# Fitting a minibinder to a hemerythrin-like domain

How can a small protein cover an oily surface while accommodating the charges around it? The site on this hemerythrin-like domain-containing protein, from a Poribacteria bacterium, is mostly helical. It sets methionine, isoleucine, valine and proline, which favor burial, beside acidic and basic side chains that need water or a polar partner.

The target sequence is MRPQVVQRSTKPLSDDHQMVLKKLDDFEEVINNLDKPDTIMPTLKELGTFFKGEIWIHFAKEEDALFVEMAKFMPIEGGPIGVMLLEHEELRKANDEFQKGLEVYVRNPDDAKAAALIRQNGMNIIQMLRPHIDKEDNILYMMAEMHLDDTQTKNILKVYEEIEKRFQ

The starting minibinder, 70 residues long, is MSASSAKYKAMISILRKILKFRLRRRRRRNDDDDDDDDDDAAVDAMTDEELLDFFYDRYGEGEIEKFFAV

Structure prediction before any mutation:
């Protein structure tokens, strides 16, 4: 029996989004309870690890694989891809500040400045990323599925595997 | 407004195609025997304002236009 026809190149990314949305719910709960560090510290540390590593594999797949193929039928600047790339950069900046706050807060949960960095930058991440995901799932990924052929899809999925290996 | 109007019309065309594509996928996933041509005709009958209201209610004022750089 010949191999199954390749699944959509967007499917692994949309599956990632379901897990990310759950992480954002946890993040919002943590931010609302920074005055109770013993309660939220394990979850906050897990979120720190996730935003330092795992989520960037997802963004690399978009930037280095999916968007590269989509740029062949739509512009990078002045449209949806450009908007997503700008939002990725804003998320990187907010995460950098969140990680700085996290590092201090873990050592000293009474540090009001560290708590403010976590709260401010964590809320920025949540408020940016929820609508970012929705635009990808419901608009951008649909555009991909309408235009990408089987050969492009196979190439994208192969590059996802290469990206995953790079982060191992 | 001529260049701006062309970008707006391009956005509307893309959004209309996305909605048709979404309805076709929903029908296929549900194993429904409904005619895809009937769904396409229903979307084509939507005014630009009805189509935008569908996406606008989801994303908020001006966000879809910003996304398409309109």
């Amino acid at each position: 029996m010949r191999p199954q026809v390749v699944q959509r190149s967007t499917k692994p990314l949309s599956d990632d989004h379901q897990m990310v949305l759950k992480k954002l719910d946890d993040f919002e709960e943590v931010i609302n309870n920074l005055d109770k560090p013993d309660t939220i510290m394990p979850t906050l540390k897990e979120l720190g690890t996730f935003f330092k590593g795992e989520i960037w594999i997802h963004f690399a797949k978009e930037e280095d694989a999916l968007f590269v193929e989509m740029a062949k039928f739509m512009p990078i600047e002045g449209g949806p891809i450009g908007v997503m790339l700008l939002e990725h950069e804003e998320l990187r900046k907010a995460n950098d500040e969140f990680q700085k706050g996290l590092e201090v807060y873990v050592r000293n949960p009474d540090d009001a400045k560290a708590a403010a960095l976590i709260r401010q930058n964590g809320m920025n991440i949540i408020q940016m990323l929820r609508p970012h995901i929705d635009k990808e799932d419901n608009i951008l990924y649909m555009m991909a599925e309408m235009h990408l052929d089987d050969t492009q899809t196979k190439n994208i999925l192969k590059v996802y595997e290469e990206i995953e290996k790079r982060f191992q | 407004m001529s260049a701006s109007s062309a970008k707006y019309k391009a956005m509307i065309s893309i959004l209309r195609k996305i909605l048709k594509f979404r309805l076709r996928r929903r029908r296929r996933r549900n194993d429904d025997d409904d005619d895809d041509d009937d769904d396409d005709a229903a979307v084509d009958a939507m005014t630009d304002e009805e189509l935008l209201d569908f996406f606008y209610d989801r994303y908020g004022e001006g966000e879809i236009e910003k996304f398409f750089a309109v």

All structures and binding changes here come from computational prediction, with nothing measured in a laboratory. Each trial edits the template, meaning the best design so far.

## Helices 1 and 4 around the target's I139

Problem 1. In binder helix 4, I64 only grazes the target's I139. What does I64→F do?

Solution. Predicted affinity is lower, so the template keeps I64. The variant has no reliable modelled placement, which leaves no contacts to explain the loss.

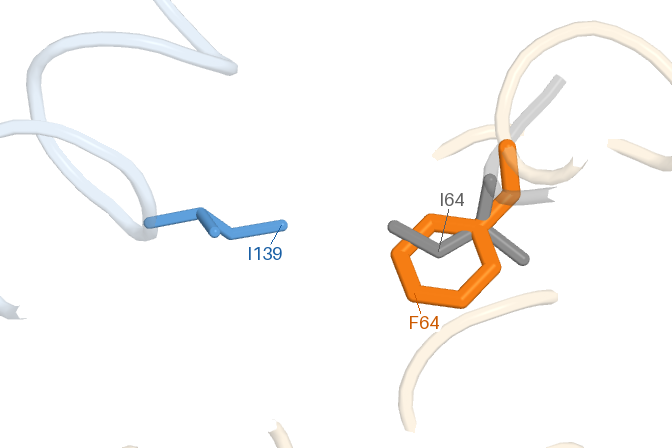
Binder edit I64→F near target I139, with the old side chain gray, the new one orange and the target's residues blue. Here and below, any dashes link polar atoms that lie close in one sampled model; the text follows the consensus of the predictions, so the two can differ.

Problem 2. In binder helix 1, I18 nestles against the target's I139, M142 and M143. How does I18→F fare?

Solution. It is a far poorer predicted binder and is set aside. No convincing complex emerges, perhaps because a rigid ring is too bulky for the space isoleucine fills.

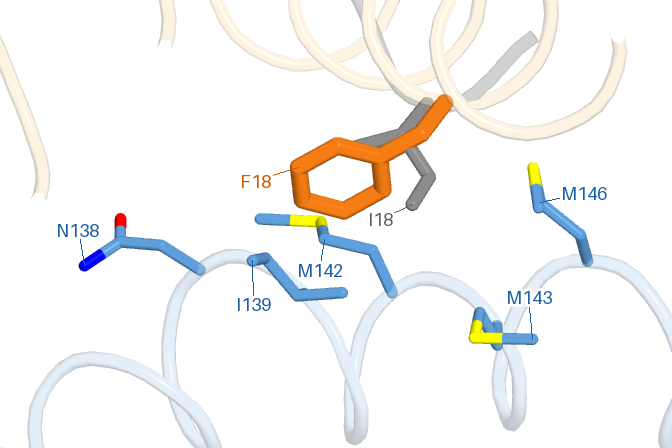
I18→F overlaid on the template's pose, near target I139, M142 and M143.

Problem 3. F68, in binder helix 4, rests on the target's P80, I139 and M143. What follows from F68→E?

Solution. The edit is predicted to weaken binding greatly, and F68 stays. The binder's position becomes uncertain. Glutamate probably fails to replace the ring's broad contact, and these nonpolar neighbors offer its charge no partner.

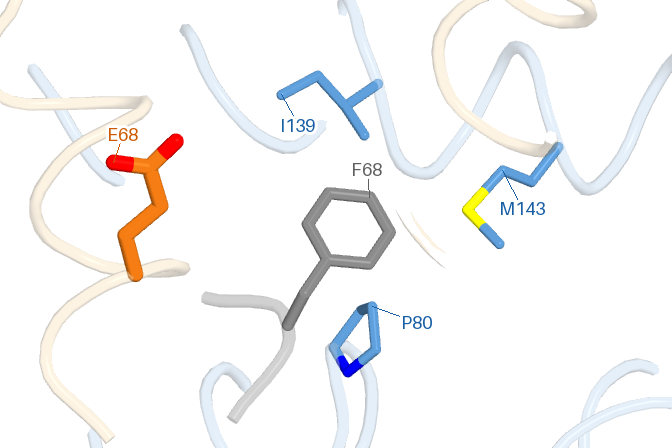
F68→E overlaid on the template's pose, with target P80, I139 and M143.

Problem 4. The binder's I18 meets target I139, M142 and M143 with a branched side chain. What happens with the unbranched replacement I18→M?

Solution. This variant is expected to be a weaker binder and is dropped. It cannot be placed with confidence. Methionine is also nonpolar, so its extra length and flexibility may be the cost.

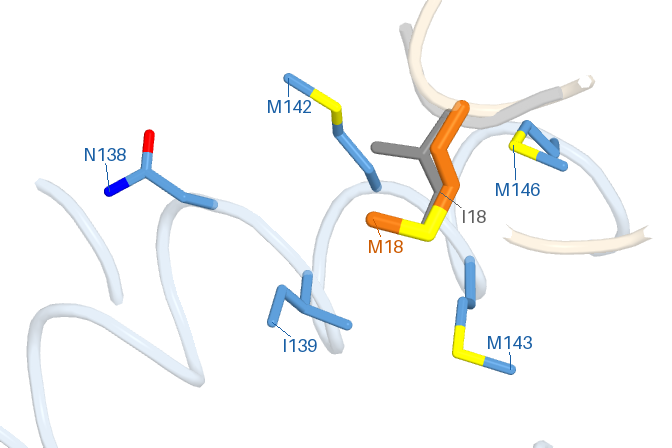
I18→M beside target I139, M142, M143 and M146.

Problem 5. I18→W puts an indole where the binder's isoleucine touches target I139, M142 and M143. How does the prediction respond?

Solution. Predicted affinity is much lower, and the template is unchanged. There is no dependable bound arrangement to inspect, but crowding is plausible, as with phenylalanine.

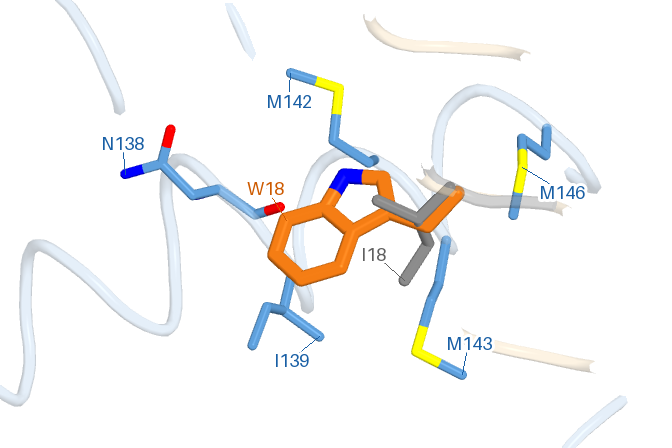
I18→W superimposed on the template's pose, near target I139, M142 and M143.

Problem 6. F68→D exchanges the binder ring lying on target P80, I139 and M143 for a short acid. What is the effect?

Solution. The result is a much poorer predicted binder, so F68 remains. Its placement is unresolved. Like glutamate, aspartate likely gives up nonpolar contact while bringing a charge that is costly to remove from water.

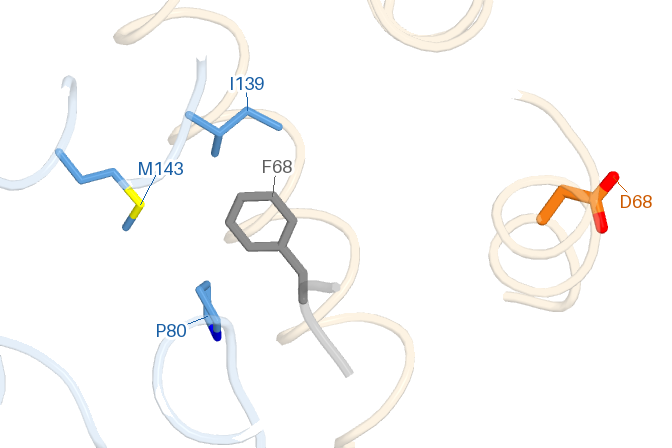
F68→D superimposed on the template's pose, with target P80, I139 and M143.

Problem 7. What does I18→Y do, offering a ring and a hydroxyl where the binder contacts target I139, M142 and M143?

Solution. It is predicted to weaken binding sharply and is not kept. No trustworthy pose results. The similar outcomes of phenylalanine and tryptophan suggest that bulk matters more than the hydroxyl.

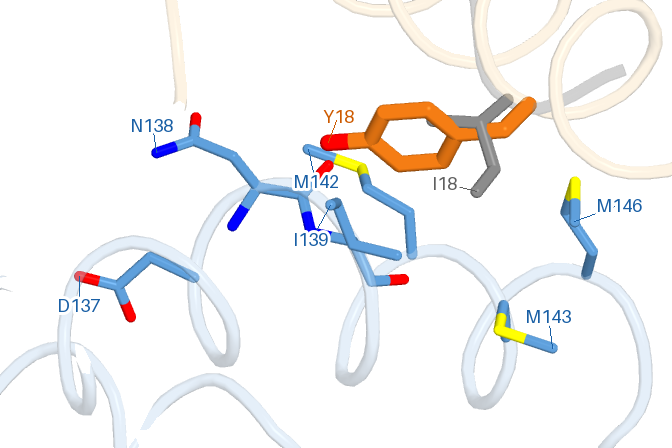
I18→Y laid onto the template's pose, near target N138, I139, M142 and M143.

## Around the target's V83 and M143

Problem 8. F67, in binder helix 4, spreads across the target's P80, V83, M84, K135 and I139. How does F67→L compare?

Solution. Predicted affinity is about the same, and the template retains F67. Leucine still reaches target P80, V83 and I139. Binder Y59 trades target K135 and I139 for N138, while binder K66 forms a salt bridge with target E87 and binder E63 approaches that same acid. The remaining nonpolar contact may be enough.

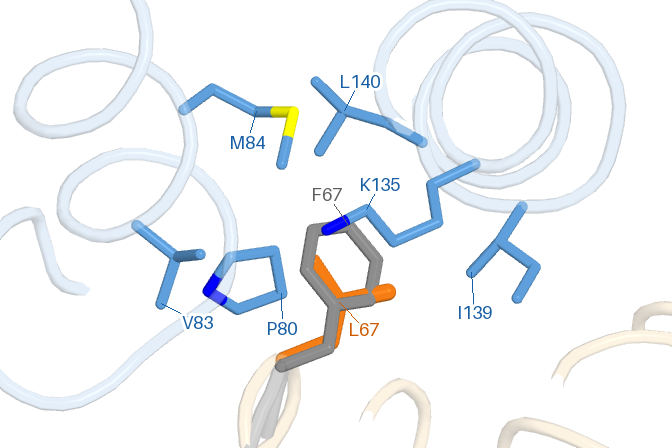
F67→L among target P80, V83, M84, K135 and I139.

Problem 9. In binder helix 1, I14 leans on the target's M143. What comes of shortening it with I14→V?

Solution. The variant is a comparable predicted binder, so I14 stays. Valine also reaches M143, suggesting that isoleucine's extra carbon contributes little.

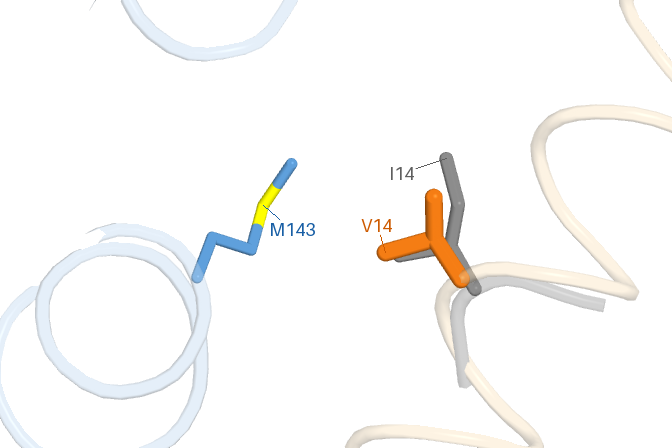
I14→V beside target M143.

Problem 10. K66, in binder helix 4, makes only glancing contact with the target's V83. What does K66→Y change?

Solution. The edit is predicted to strengthen binding, and Y66 joins the template. Tyrosine settles against V83, probably covering it better than a flexible, charged lysine can. Binder E63 also ends up near the like-charged target E87.

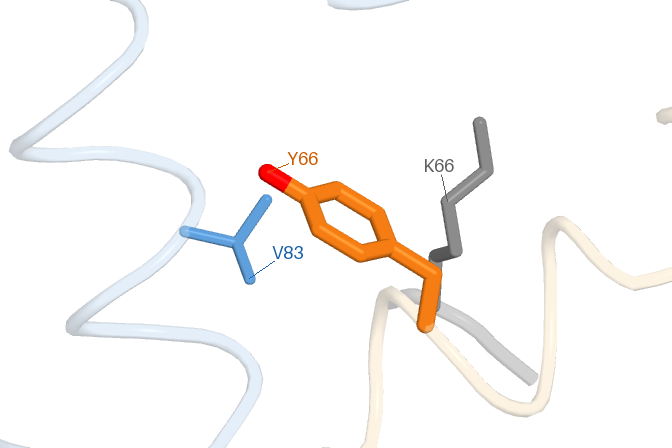
K66→Y beside target V83.

## Along the target's helical face, from P131 to M143

Problem 11. R22, in binder helix 1, lies along the target's N138 and M142. How does R22→F fare?

Solution. It is a poorer predicted binder, and R22 is retained. Phenylalanine holds M142 but loses N138. Elsewhere, binder I18 loses target M146, and binder K7 gains a hydrogen bond to the backbone of target G78. Arginine, with its hydrocarbon stem and polar tip, may better suit a spot shared by methionine and asparagine.

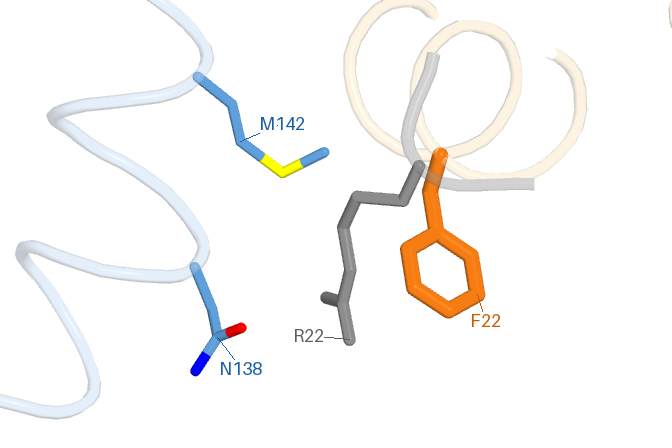
R22→F with target N138 and M142.

Problem 12. F68→L puts an aliphatic side chain where the binder's ring covers target P80, I139 and M143. What results?

Solution. Predicted affinity is far lower, so the edit is discarded. Leucine merely brushes target G78, P80 and I139. Binder I14 also loses target M143, and binder I18 loses I139 and M146. Being nonpolar seems insufficient here: the ring's size and shape may help seat helix 1 as well.

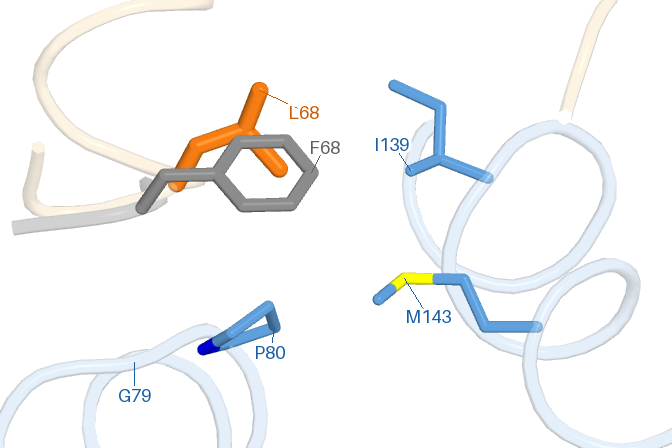
F68→L near target G79, P80, I139 and M143.

Problem 13. Y59, in binder helix 3, contacts the target's D134, K135 and I139 and hydrogen bonds to the D134 backbone. What does Y59→V do?

Solution. The variant is expected to be a much stronger binder and becomes the template, carrying V59 and Y66. Valine sits against target K135, N138 and I139. Binder L15 now reaches I139, binder R22 hydrogen bonds to N138, and binder E63 meets target P131.

The backbone hydrogen bond disappears, along with binder R58's salt bridge to D134 and the contacts of binder R22 and F68 with target M142 and M143, respectively. A smaller side chain may let the helices settle into a fit that outweighs these losses.

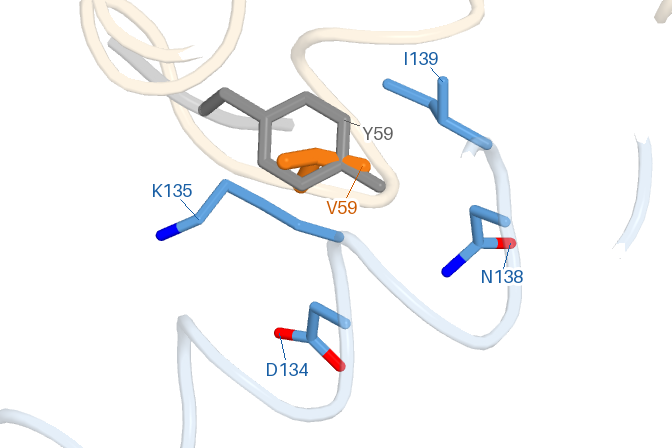
Y59→V among target D134, K135, N138 and I139.

Problem 14. E63, in binder helix 4, touches target P131 and forms a salt bridge with K135, while lying near the like-charged E87. What follows from E63→F?

Solution. This edit is predicted to weaken binding severely, and E63 stays. No reliable complex is obtained. Pairing with K135 may be worth more than relief from E87, although the ring could also simply fit badly.

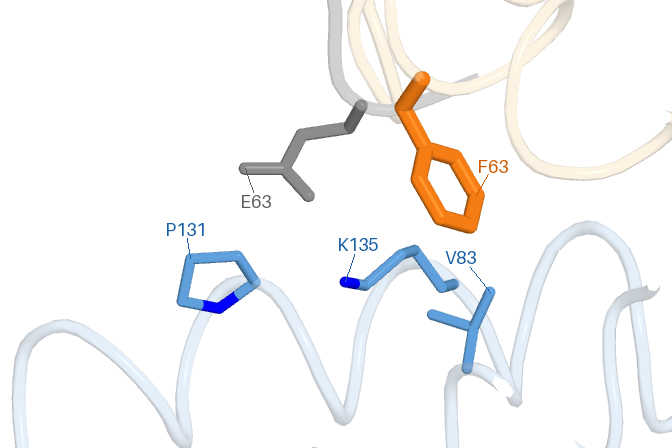
E63→F near target V83, P131 and K135.

## The nonpolar patches near the target's P80 and M146

Problem 15. In the current template, binder F67 contacts target P80, V83, M84, K135, I139 and L140. How does F67→L behave in this setting?

Solution. Predicted affinity is essentially unchanged, and F67 remains. Leucine gives up M84 and L140, which suggests those contacts are dispensable. Binder V59 exchanges target I139 for D134, and binder R22 loses its hydrogen bond to target N138.

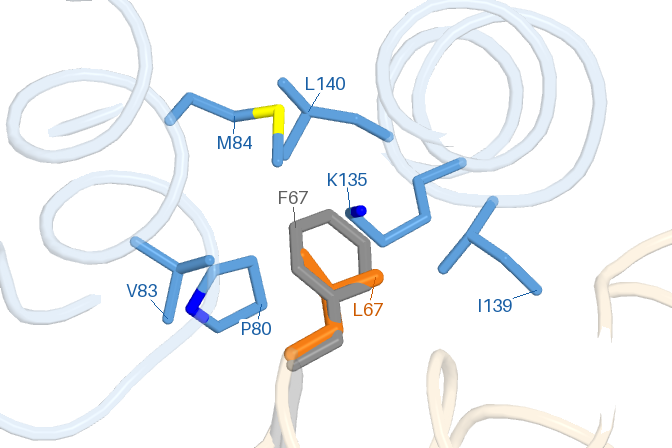
F67→L with target P80, V83, M84, K135, I139 and L140.

Problem 16. K17, in binder helix 1, just skims the target's M146. What is the effect of K17→P?

Solution. The variant is expected to be a weaker binder and is not adopted. Proline still skims M146, while binder V59 gains target D134 and binder I64 gains target I139. These contacts do not explain the decline. Proline, which lacks a backbone amide hydrogen, may disturb the helix.

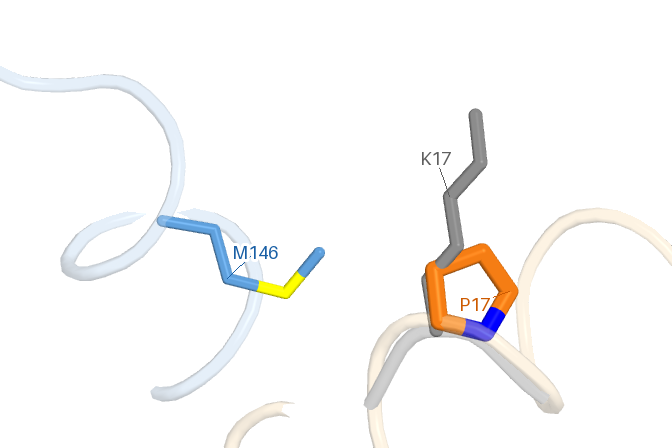
K17→P beside target M146.

Problem 17. Binder I18 now lies against target I139, M142, M143 and M146. How does I18→V compare?

Solution. It is a similar predicted binder, so the template keeps I18. Valine retains only M142. A compact, branched shape apparently matters more here than reaching every neighbor. Binder V59 also picks up target D134.

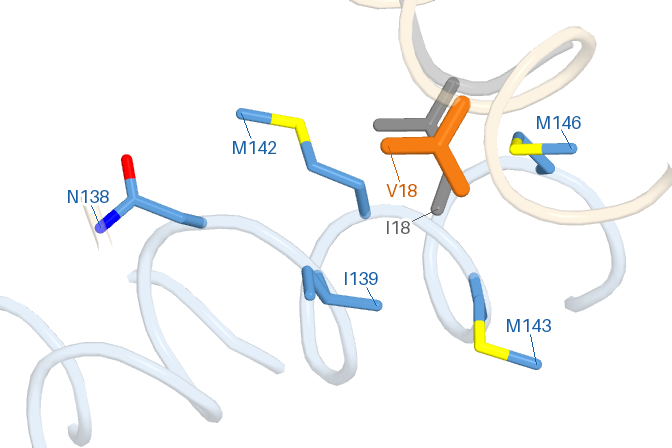
I18→V among target I139, M142, M143 and M146.

Problem 18. I18→K introduces an amine where the binder meets target I139, M142, M143 and M146. What happens?

Solution. Predicted affinity is much lower, and I18 stays. The variant has no well-defined bound position. Lysine is probably too long for this space, and its charge would be costly to bury.

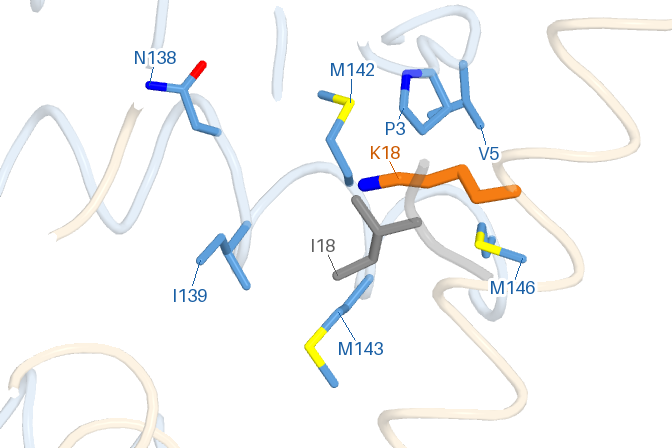
I18→K laid onto the template's pose, near target I139, M142, M143 and M146.

## The whole interface

The best design carries K66→Y and Y59→V and is a far better predicted binder than the start, with a confidently modelled interface.

Its sequence is MSASSAKYKAMISILRKILKFRLRRRRRRNDDDDDDDDDDAAVDAMTDEELLDFFYDRVGEGEIEYFFAV

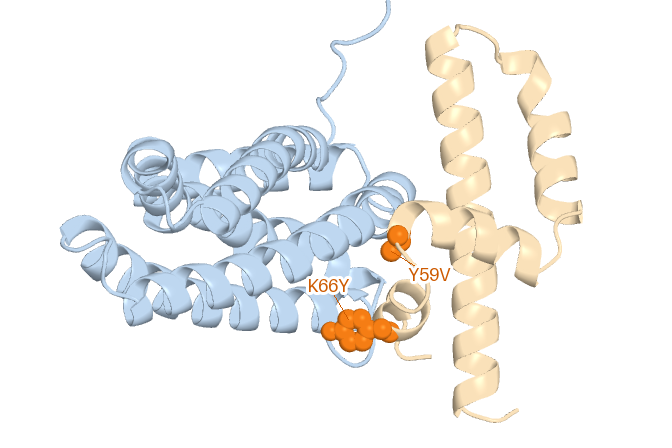
The final complex, with the target pale blue, the binder pale orange and the changed side chains, V59 and Y66, as orange spheres.

The predictions favor a binder that covers the target's nonpolar surface, around P80, V83, I139, M142 and M143, with carefully sized side chains. Binder position 18 calls for a compact, branched residue, isoleucine or valine. Position 68 does best with phenylalanine, for which even leucine is a poor substitute. Position 67 accepts phenylalanine or leucine, and position 14 isoleucine or valine.

Around this core, the predictions favor a small valine at binder position 59 and a tyrosine at 66 against target V83. They also favor keeping polar partners for polar target residues: binder R22 for N138 and binder E63 for K135. Binder L15, F21, R25 and F55 contact the target in the model too, but their preferences are untested.

The choices to avoid in the binder, by these predictions, are rings or long side chains at 18, acids or leucine at 68, phenylalanine at 22, 63 or 64, and proline at 17 within helix 1.